# Designing an antibody against a replicative helicase loader/inhibitor

Target, the replicative helicase loader/inhibitor of Neobacillus drentensis (possibly one domain of it): MIKRETFALLTRITVFYDQFEVNQEKVNLWHEVLREYPLTEIQGNLLTFVRNSSYPPKLAELIACDNRMKRVPTWRKPGIQPPS

Starting antibody Fv, with heavy (H:) and light (L:) chains each numbered sequentially: VH: QVQLTESGPGLVAPSQSLSITCTVSGFSLTSDPIHWVRQPPGKGLEWLVVIFDDEFIIYNSALKSRLSISKDNSKSQVFLKMNSLQTDDTAMYYCARGYTELYWGQGTTLTVSS VL: DIELTQSPATLSVTPGDSVSLSCRASQSVLKRLHWYQQKSHESPRLLIKYASRSVSGIPSRFSGSGSGTDFTLSINSVETEDFGMYFCQQSFGEEITFGGGTKLEIK

Backbone model:
């Protein structure tokens, strides 16, 4: 992704998580890694991540996240909440 | 060393156009966005426009009809044009860099007077 | 358009006093608010970024606080070099806006 796209991604994270900070240094450093990835892939990973976490993502959690949601069978382990 | 230097005509007659240049060094125009901000004498700061690394542009909506911005990455220069100047366009004009917090040039004075 | 209201417009103090400058946003800007100092005939200088983060080369007597809509710049023991204009700036909206400024002057 290009650097403006990294900025847009970080700004979107602040909408989901009030404690997430965006500044020039973070845009620079996150882009050094994210330049190798398409924006659409990482945005999909973010949408998957936000369903399962009350805390903002670390960079590694967005890269390693499978953005394809696997459908959970009607059977499920105790304590696992369905996506709503 | 990061530096931004503005240059312009200094004095312009009403109804004419402003053309000012921001020359940058110590960073690439392909890495950081450039803003223009003006300050009338003894008054506050008014943001005008940003041009991003990919040449995406956001104008101040109140001034959009009079503003035009472009850049030449190979010359490390950003160009601002403002049309239909009036005396209340008299101000210091700054360029600045950054996505969020701003790092400012020295400014160039524009006086609009007959 | 996100309006920033700074108060007071003018603050007259004696060197050595501690002061607080207010910036209020018309809607939440989270912590995307920055503070600048502008001395006479100079360009703005970044003092505080992201509401409360220090900037390299800025004296420790400058500090910031707040989030959402209410923000404060604090100067502990004002020095004679601190007199001038102070502006807040938000970077939350698509369009950047500035506060009207607070003039810090000698009493």
């Amino acid at each position: 992704m290009i650097k403006r796209e990294t900025f847009a991604l970080l700004t979107r994270i602040t909408v989901f998580y009030d404690q997430f900070e965006v500044n020039q240094e973070k845009v620079n450093l996150w882009h050094e890694v994210l330049r190798e990835y398409p924006l659409t892939e990482i945005q999909g990973n973010l949408l998957t991540f936000v369903r399962n976490s009350s805390y903002p993502p670390k960079l590694a959690e967005l890269i390693a996240c499978d953005n394809r949601m696997k459908r959970v069978p009607t059977w499920r382990k105790p304590g696992i909440q369905p996506p709503s | 060393q990061v530096q931004l230097t503005e240059s312009g005509p200094g004095l312009v007659a009403p109804s004419q156009s402003l053309s000012i240049t921001c020359t940058v060094s110590g960073f690439s125009l392909t890495s950081d966005p450039i803003h223009w901000v003006r300050q009338p004498p003894g008054k506050g700061l008014e943001w005008l426009v940003v041009i991003f690394d990919d040449e995406f542009i956001i104008y101040n909506s109140a001034l959009k009809s009079r503003l035009s911005i472009s850049k030449d990455n190979s010359k490390s220069q950003v160009f601002l044009k403002m049309n239909s100047l009036q005396t209340d366009d008299t101000a210091m004009y700054y360029c600045a860099r950054g996505y969020t917090e701003l790092y400012w040039g020295q400014g160039t004075t524009l006086t609009v007077s007959s | 358009d996100i309006e920033l209201t700074q108060s007071p417009a003018t603050l007259s103090v004696t060197p050595g006093d501690s002061v607080s400058l207010s910036c209020r946003a018309s809607q939440s800007v989270l912590k995307r608010l920055h503070w600048y100092q502008q001395k006479s005939h100079e360009s703005p200088r970044l003092l505080i970024k992201y509401a409360s983060r220090s900037v390299s080369g800025i004296p420790s007597r400058f500090s910031g606080s707040g989030s959402g809509t209410d923000f404060t710049l604090s100067i502990n023991s004002v020095e004679t070099e601190d007199f001038g204009m102070y502006f807040c700036q938000q970077s939350f909206g698509e369009e950047i806006t500035f506060g009207g400024g607070t003039k810090l002057e000698i009493k």

All structures and binding effects described here come from computational prediction, not from experiments.

## The heavy and light CDRs

What happens with H:Asp54→Glu, H:Glu101→Tyr and L:Arg53→Asn together?

Result: The mutant badly underperforms in silico and has no reliable pose. In the parent sequence, H:Asp54 forms a salt bridge with target Arg4, H:Glu101 hydrogen-bonds to target Gln24, and L:Arg53 pairs with target Glu21. Any of these could be disturbed, so no single edit can be blamed.

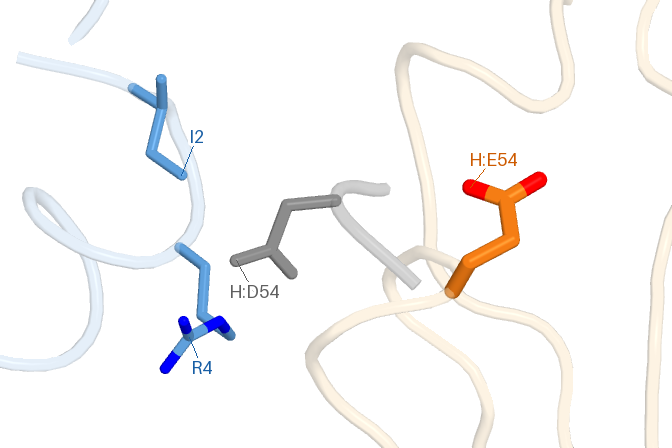
H:Asp54→Glu near target Ile2 and Arg4, with the old side chain gray, the new one orange and target residues blue. Only one of the repeated predictions is pictured each time, with dashes for its possible hydrogen bonds; the description keeps to bonds found in a majority of the models.

How does H:Asp53→Glu in CDR-H2 fare alongside L:Lys31→Arg and L:Arg32→Asn in CDR-L1?

Result: Predicted binding is improved, and this becomes the parent sequence. H:Asp53 only grazed target Lys3 and Arg4, whereas the longer glutamate packs against both and hydrogen-bonds to their backbone. L:Arg31 gains a salt bridge with target Glu21, while position L:32 stays peripheral. Better reach may explain the gain, though the edits are not separated.

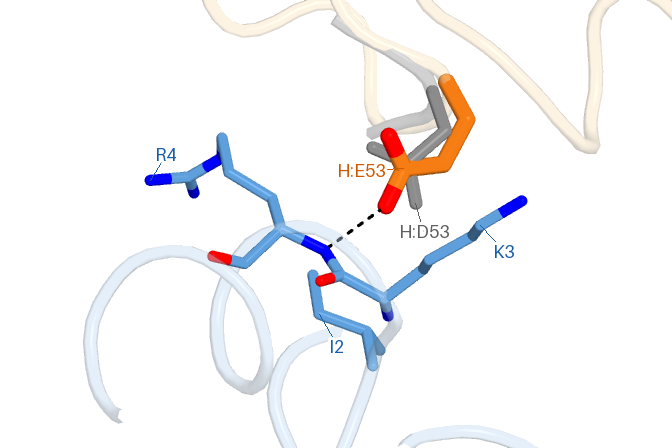
H:Asp53→Glu beside target Ile2, Lys3 and Arg4.

## CDR-H3 and its neighbors

What follows from H:Asp32→Gln, H:Asp54→Trp and H:Tyr99→Leu?

Result: These edits are expected to hurt greatly, and no dependable complex emerges. They remove the acids paired with target Lys3 and Arg4, along with a central aromatic ring. Each loss is a plausible cause.

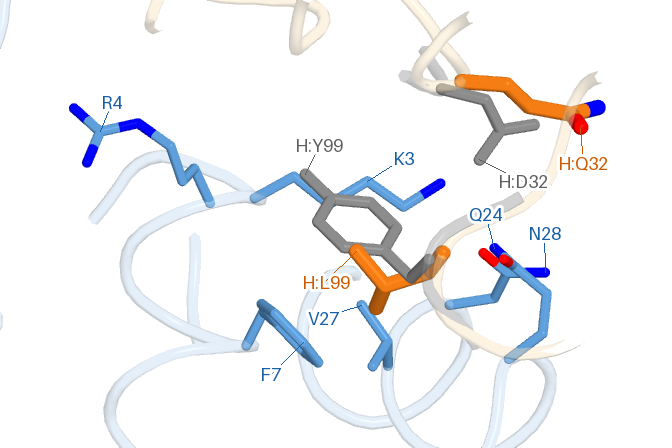
H:Tyr99→Leu and H:Asp32→Gln among target Lys3, Arg4, Phe7 and Gln24.

What does H:Tyr99→Thr do alone?

Result: Predicted binding is sharply reduced. The tyrosine nestles among the target's helical residues Lys3, Arg4, Phe7, Gln24 and Val27. Threonine is probably too short to fill that space, and the model cannot place the mutant confidently.

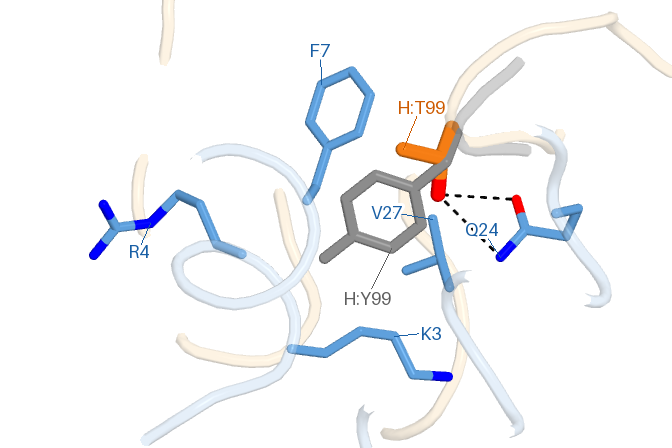
H:Tyr99→Thr among target Lys3, Arg4, Phe7, Gln24 and Val27.

How about H:Tyr99→Asp?

Result: This mutant also underperforms severely in silico, with its pose uncertain. An acid might seem to suit target Lys3 and Arg4, but it would leave a gap and put charge beside the nonpolar Phe7 and Val27.

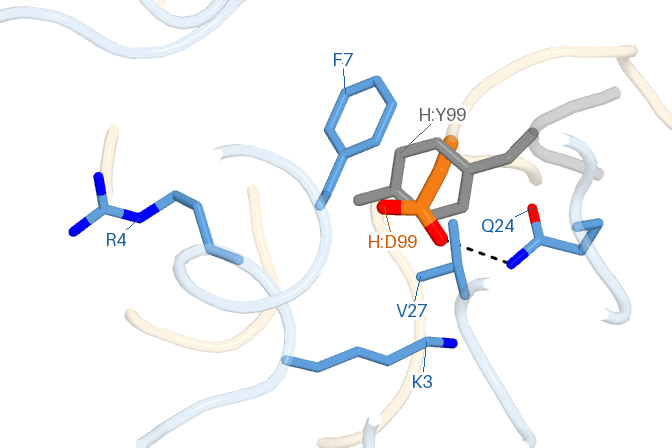
H:Tyr99→Asp near target Lys3, Arg4 and Phe7.

And H:Tyr99→Phe?

Result: Predicted binding is essentially unchanged, and the parent sequence stays. Phenylalanine keeps most of the packing but loses the contacts with target Arg4, including a hydrogen bond to its backbone. H:Thr100 also loses its bond to target Gln24. The ring therefore seems to matter more than the hydroxyl.

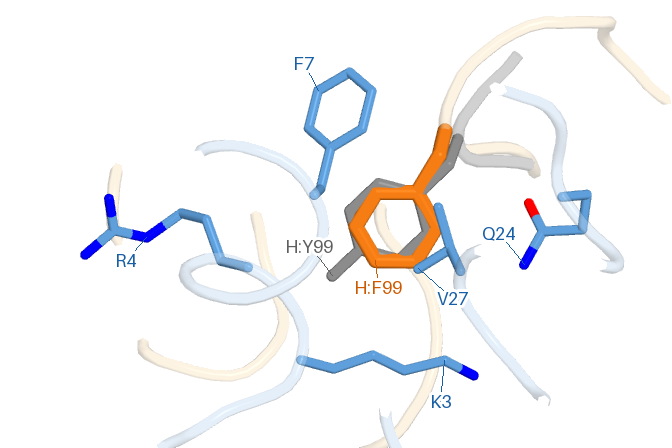
H:Tyr99→Phe near target Phe7, Gln24 and Val27.

## CDR-H2 and the surrounding loops

What is the effect of H:Asp54→Arg?

Result: The edit is expected to hurt substantially, leaving no trustworthy pose. Aspartate packs against target Ile2 and Arg4 and pairs with the latter's charge. Reversing the charge likely turns attraction into repulsion.

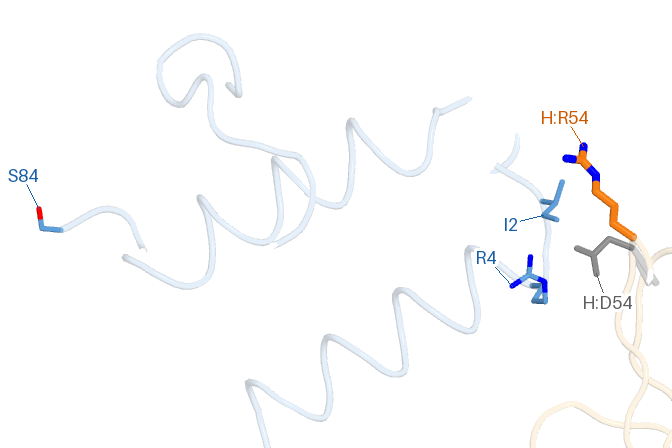
H:Asp54→Arg near target Ile2 and Arg4.

Where do H:Glu53→Gln, H:Asp54→Tyr and L:Tyr50→Trp lead?

Result: Predicted binding falls steeply, and the docking is unresolved. Two acids facing target Lys3 and Arg4 become neutral, which may be explanation enough. L:Tyr50 only brushes target Glu21 and Val22 in this parent, but a larger ring could also interfere.

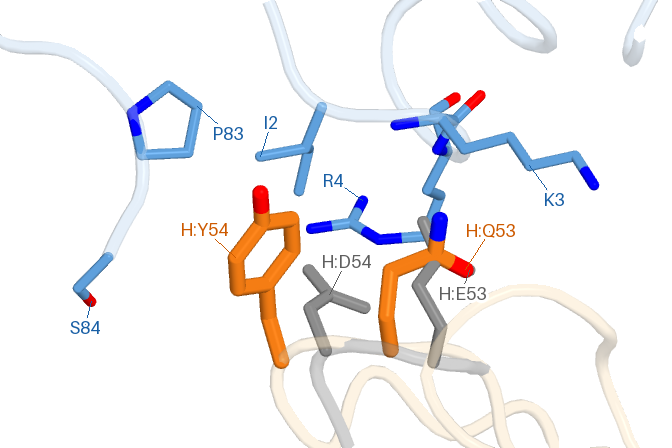
H:Asp54→Tyr and H:Glu53→Gln near target Ile2, Lys3 and Arg4.

What comes of H:Ser31→Arg, H:Thr100→Gly and L:Arg31→Tyr?

Result: In silico, the mutant underperforms by a wide margin and lacks a credible pose. It brings positive charge near target Lys3, removes the threonine side chain lying against target Val22 and Asn23, and gives up a salt bridge to target Glu21. All three could contribute.

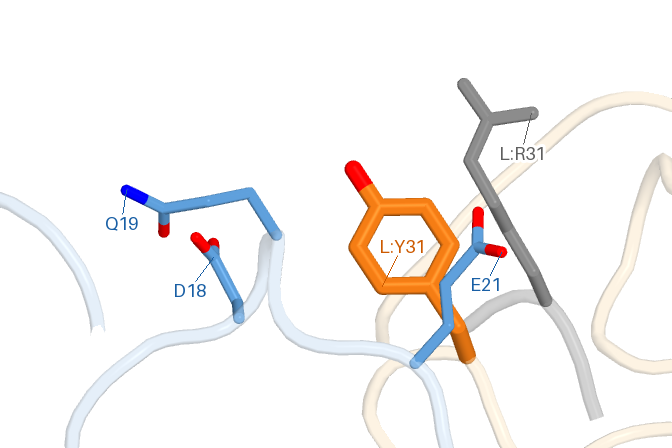
L:Arg31→Tyr near target Asp18, Gln19 and Glu21.

How do H:Glu53→Arg, H:Thr100→Leu and H:Glu101→Ile perform?

Result: Together they are expected to hurt badly, with no reliable placement. Arginine beside target Lys3 and Arg4 is a likely source of repulsion, and leucine may fit poorly where threonine bonded to the backbone of target Gln24. H:Glu101 has little contact to lose.

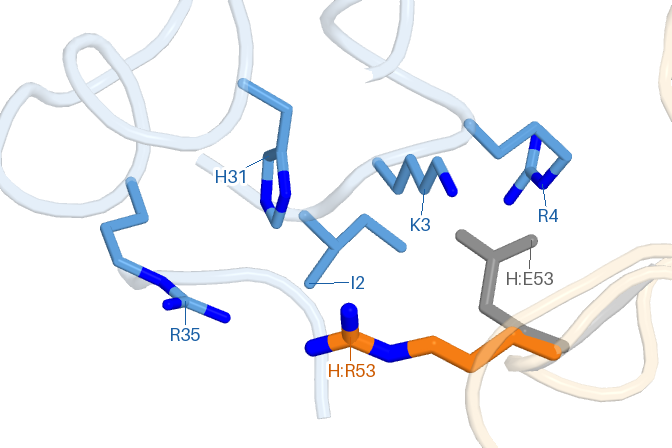
H:Glu53→Arg near target Ile2, Lys3 and Arg4.

What about H:Ser31→Lys, H:Tyr99→Arg and L:Arg31→Tyr?

Result: Predicted binding is greatly reduced, and the pose is indeterminate. Two new positive charges would face the target's basic patch, one replacing the central ring. The light chain also loses a partner for target Glu21, so the cause cannot be isolated.

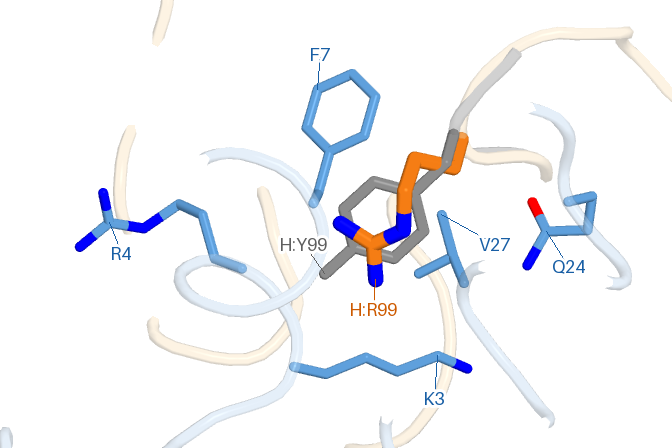
H:Tyr99→Arg near target Lys3, Arg4 and Phe7.

## The light chain and the central contacts

What does L:Asn32→Met change?

Result: Predicted binding stays about level, and the edit is not kept. Asparagine skims target Val22, while methionine skims target Thr14. Neither engages closely, which suggests little rides on this choice.

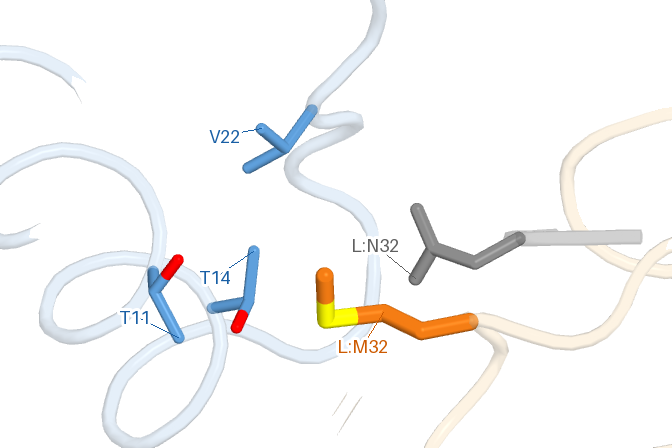
L:Asn32→Met near target Thr11, Thr14 and Val22.

How does the design respond to H:Asp54→Trp, H:Tyr99→Thr and L:Tyr50→Leu?

Result: It underperforms heavily in silico, without a convincing pose. H:Tyr99→Thr had a similar effect alone, and the salt bridge to target Arg4 is removed too. Little can be learned about L:Leu50 in this company.

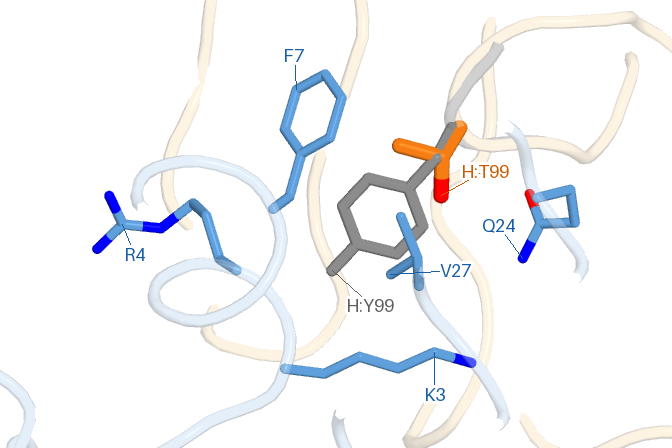
H:Tyr99→Thr near target Phe7, Gln24 and Val27.

What happens with L:Glu94→Met in CDR-L3?

Result: The mutant outperforms the parent sequence in silico and replaces it. Glutamate made no lasting contact, whereas methionine packs against target Arg4 and Phe7. Its flexible, nonpolar side chain probably suits the aromatic ring and the hydrocarbon stem of arginine. Even near a basic residue, packing can apparently be worth more than an unpaired acid.

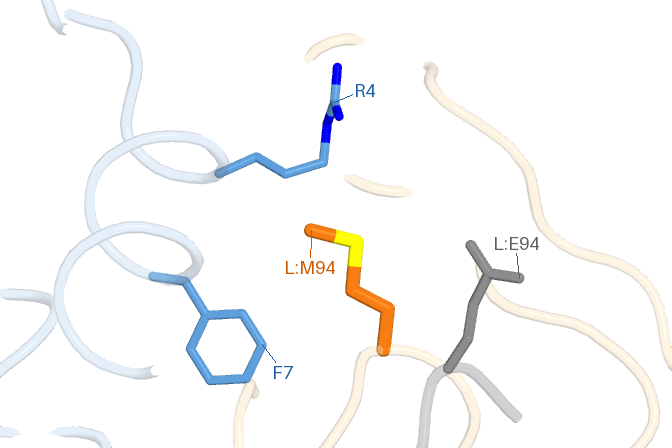
L:Glu94→Met beside target Arg4 and Phe7.

## The heavy-chain loops around target Lys3 and Arg4

What do H:Ser31→Asp, H:Phe56→Tyr and H:Glu101→Ile do together?

Result: They are expected to help, and all three enter the parent sequence. H:Asp31 keeps the backbone hydrogen bond to target Lys3, H:Tyr56 still packs against target Arg4, and H:Ile101 makes no consistent contact. These contacts do not explain the gain, although an acid near Lys3 may add longer-range attraction.

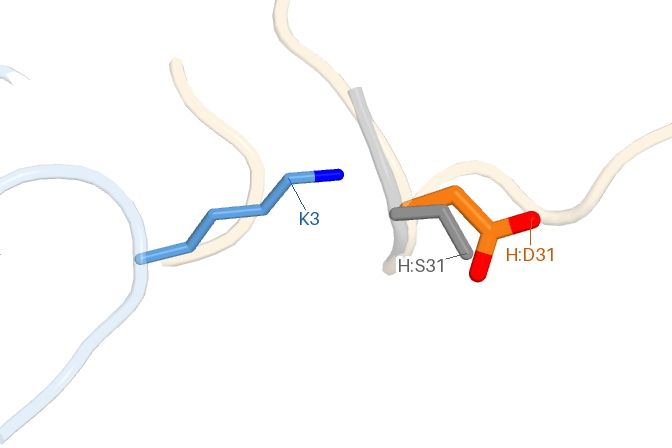
H:Ser31→Asp beside target Lys3.

What is the outcome of H:Asp32→His, H:Tyr99→Phe and L:Arg53→Tyr?

Result: Predicted binding is drastically reduced, and no confident complex forms. H:Phe99 was tolerated alone in an earlier parent, so suspicion falls on the other edits, which remove the charged partners of target Lys3 and Glu21.

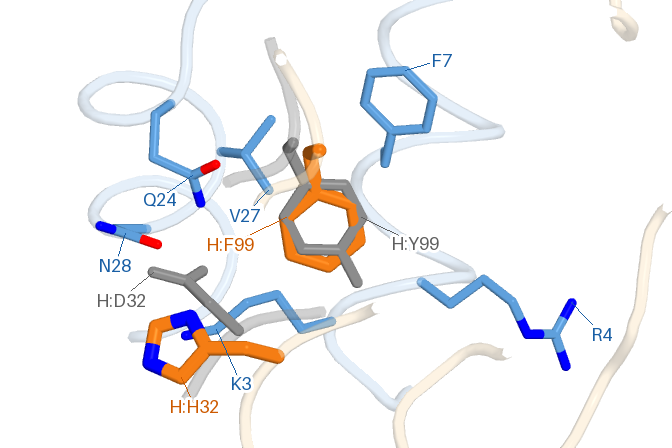
H:Tyr99→Phe and H:Asp32→His near target Lys3, Phe7 and Gln24.

How does H:Phe52→Gln in CDR-H2 fare?

Result: It is expected to hurt a great deal. Glutamine still packs against target Arg4, while L:Leu30 loses contact with target Asp18. These changes hardly account for so large a drop, but a flat ring may support the arginine, or the loop itself, better than an amide.

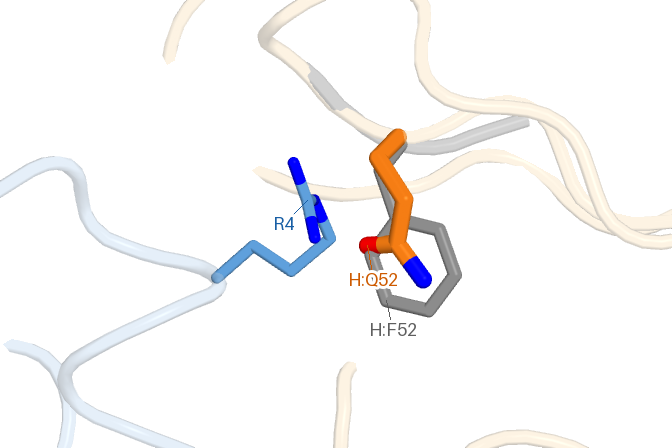
H:Phe52→Gln beside target Arg4.

## The complete interface

The best design carries H:Asp31, H:Glu53, H:Tyr56, H:Ile101, L:Arg31, L:Asn32 and L:Met94. It far outperforms the starting antibody in silico, with a confidently modelled interface.

Its sequence: VH: QVQLTESGPGLVAPSQSLSITCTVSGFSLTDDPIHWVRQPPGKGLEWLVVIFEDEYIIYNSALKSRLSISKDNSKSQVFLKMNSLQTDDTAMYYCARGYTILYWGQGTTLTVSS VL: DIELTQSPATLSVTPGDSVSLSCRASQSVLRNLHWYQQKSHESPRLLIKYASRSVSGIPSRFSGSGSGTDFTLSINSVETEDFGMYFCQQSFGMEITFGGGTKLEIK

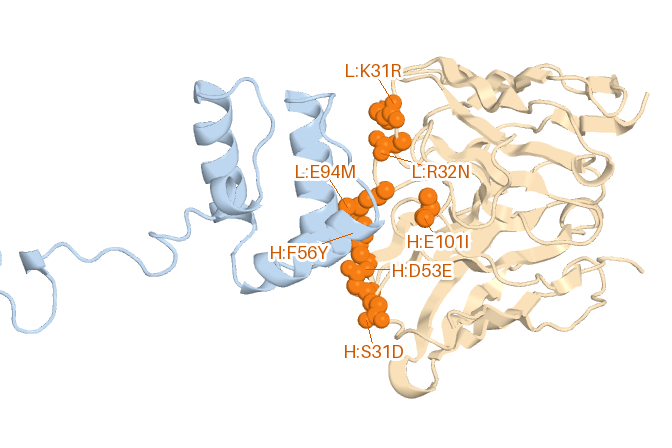
The final complex, with the target pale blue, the binder pale orange and side chains that differ from the start as orange spheres.

## What this target wants

The predictions favor acids around target Lys3 and Arg4. H:Asp32 and H:Asp54 supply the salt bridges, and H:Glu53 reaches the target backbone.

They also favor close packing around target Arg4 and Phe7, with tyrosine or phenylalanine at H:99, phenylalanine at H:52 and methionine at L:94. Single edits support each of these preferences.

Toward the target's Glu21–Gln24 stretch, the final model has H:Thr100 and L:Tyr50 hydrogen-bonding to the Gln24 backbone and L:Arg53 pairing with Glu21, though none was varied alone. The L:Arg31 salt bridge does not persist in that model. L:Leu30 and L:Phe92 add packing against target Thr14 and Thr11, respectively.

The predictions argue against positive charge facing target Lys3 and Arg4, small or charged residues at H:99, glutamine at H:52, and giving up established salt bridges.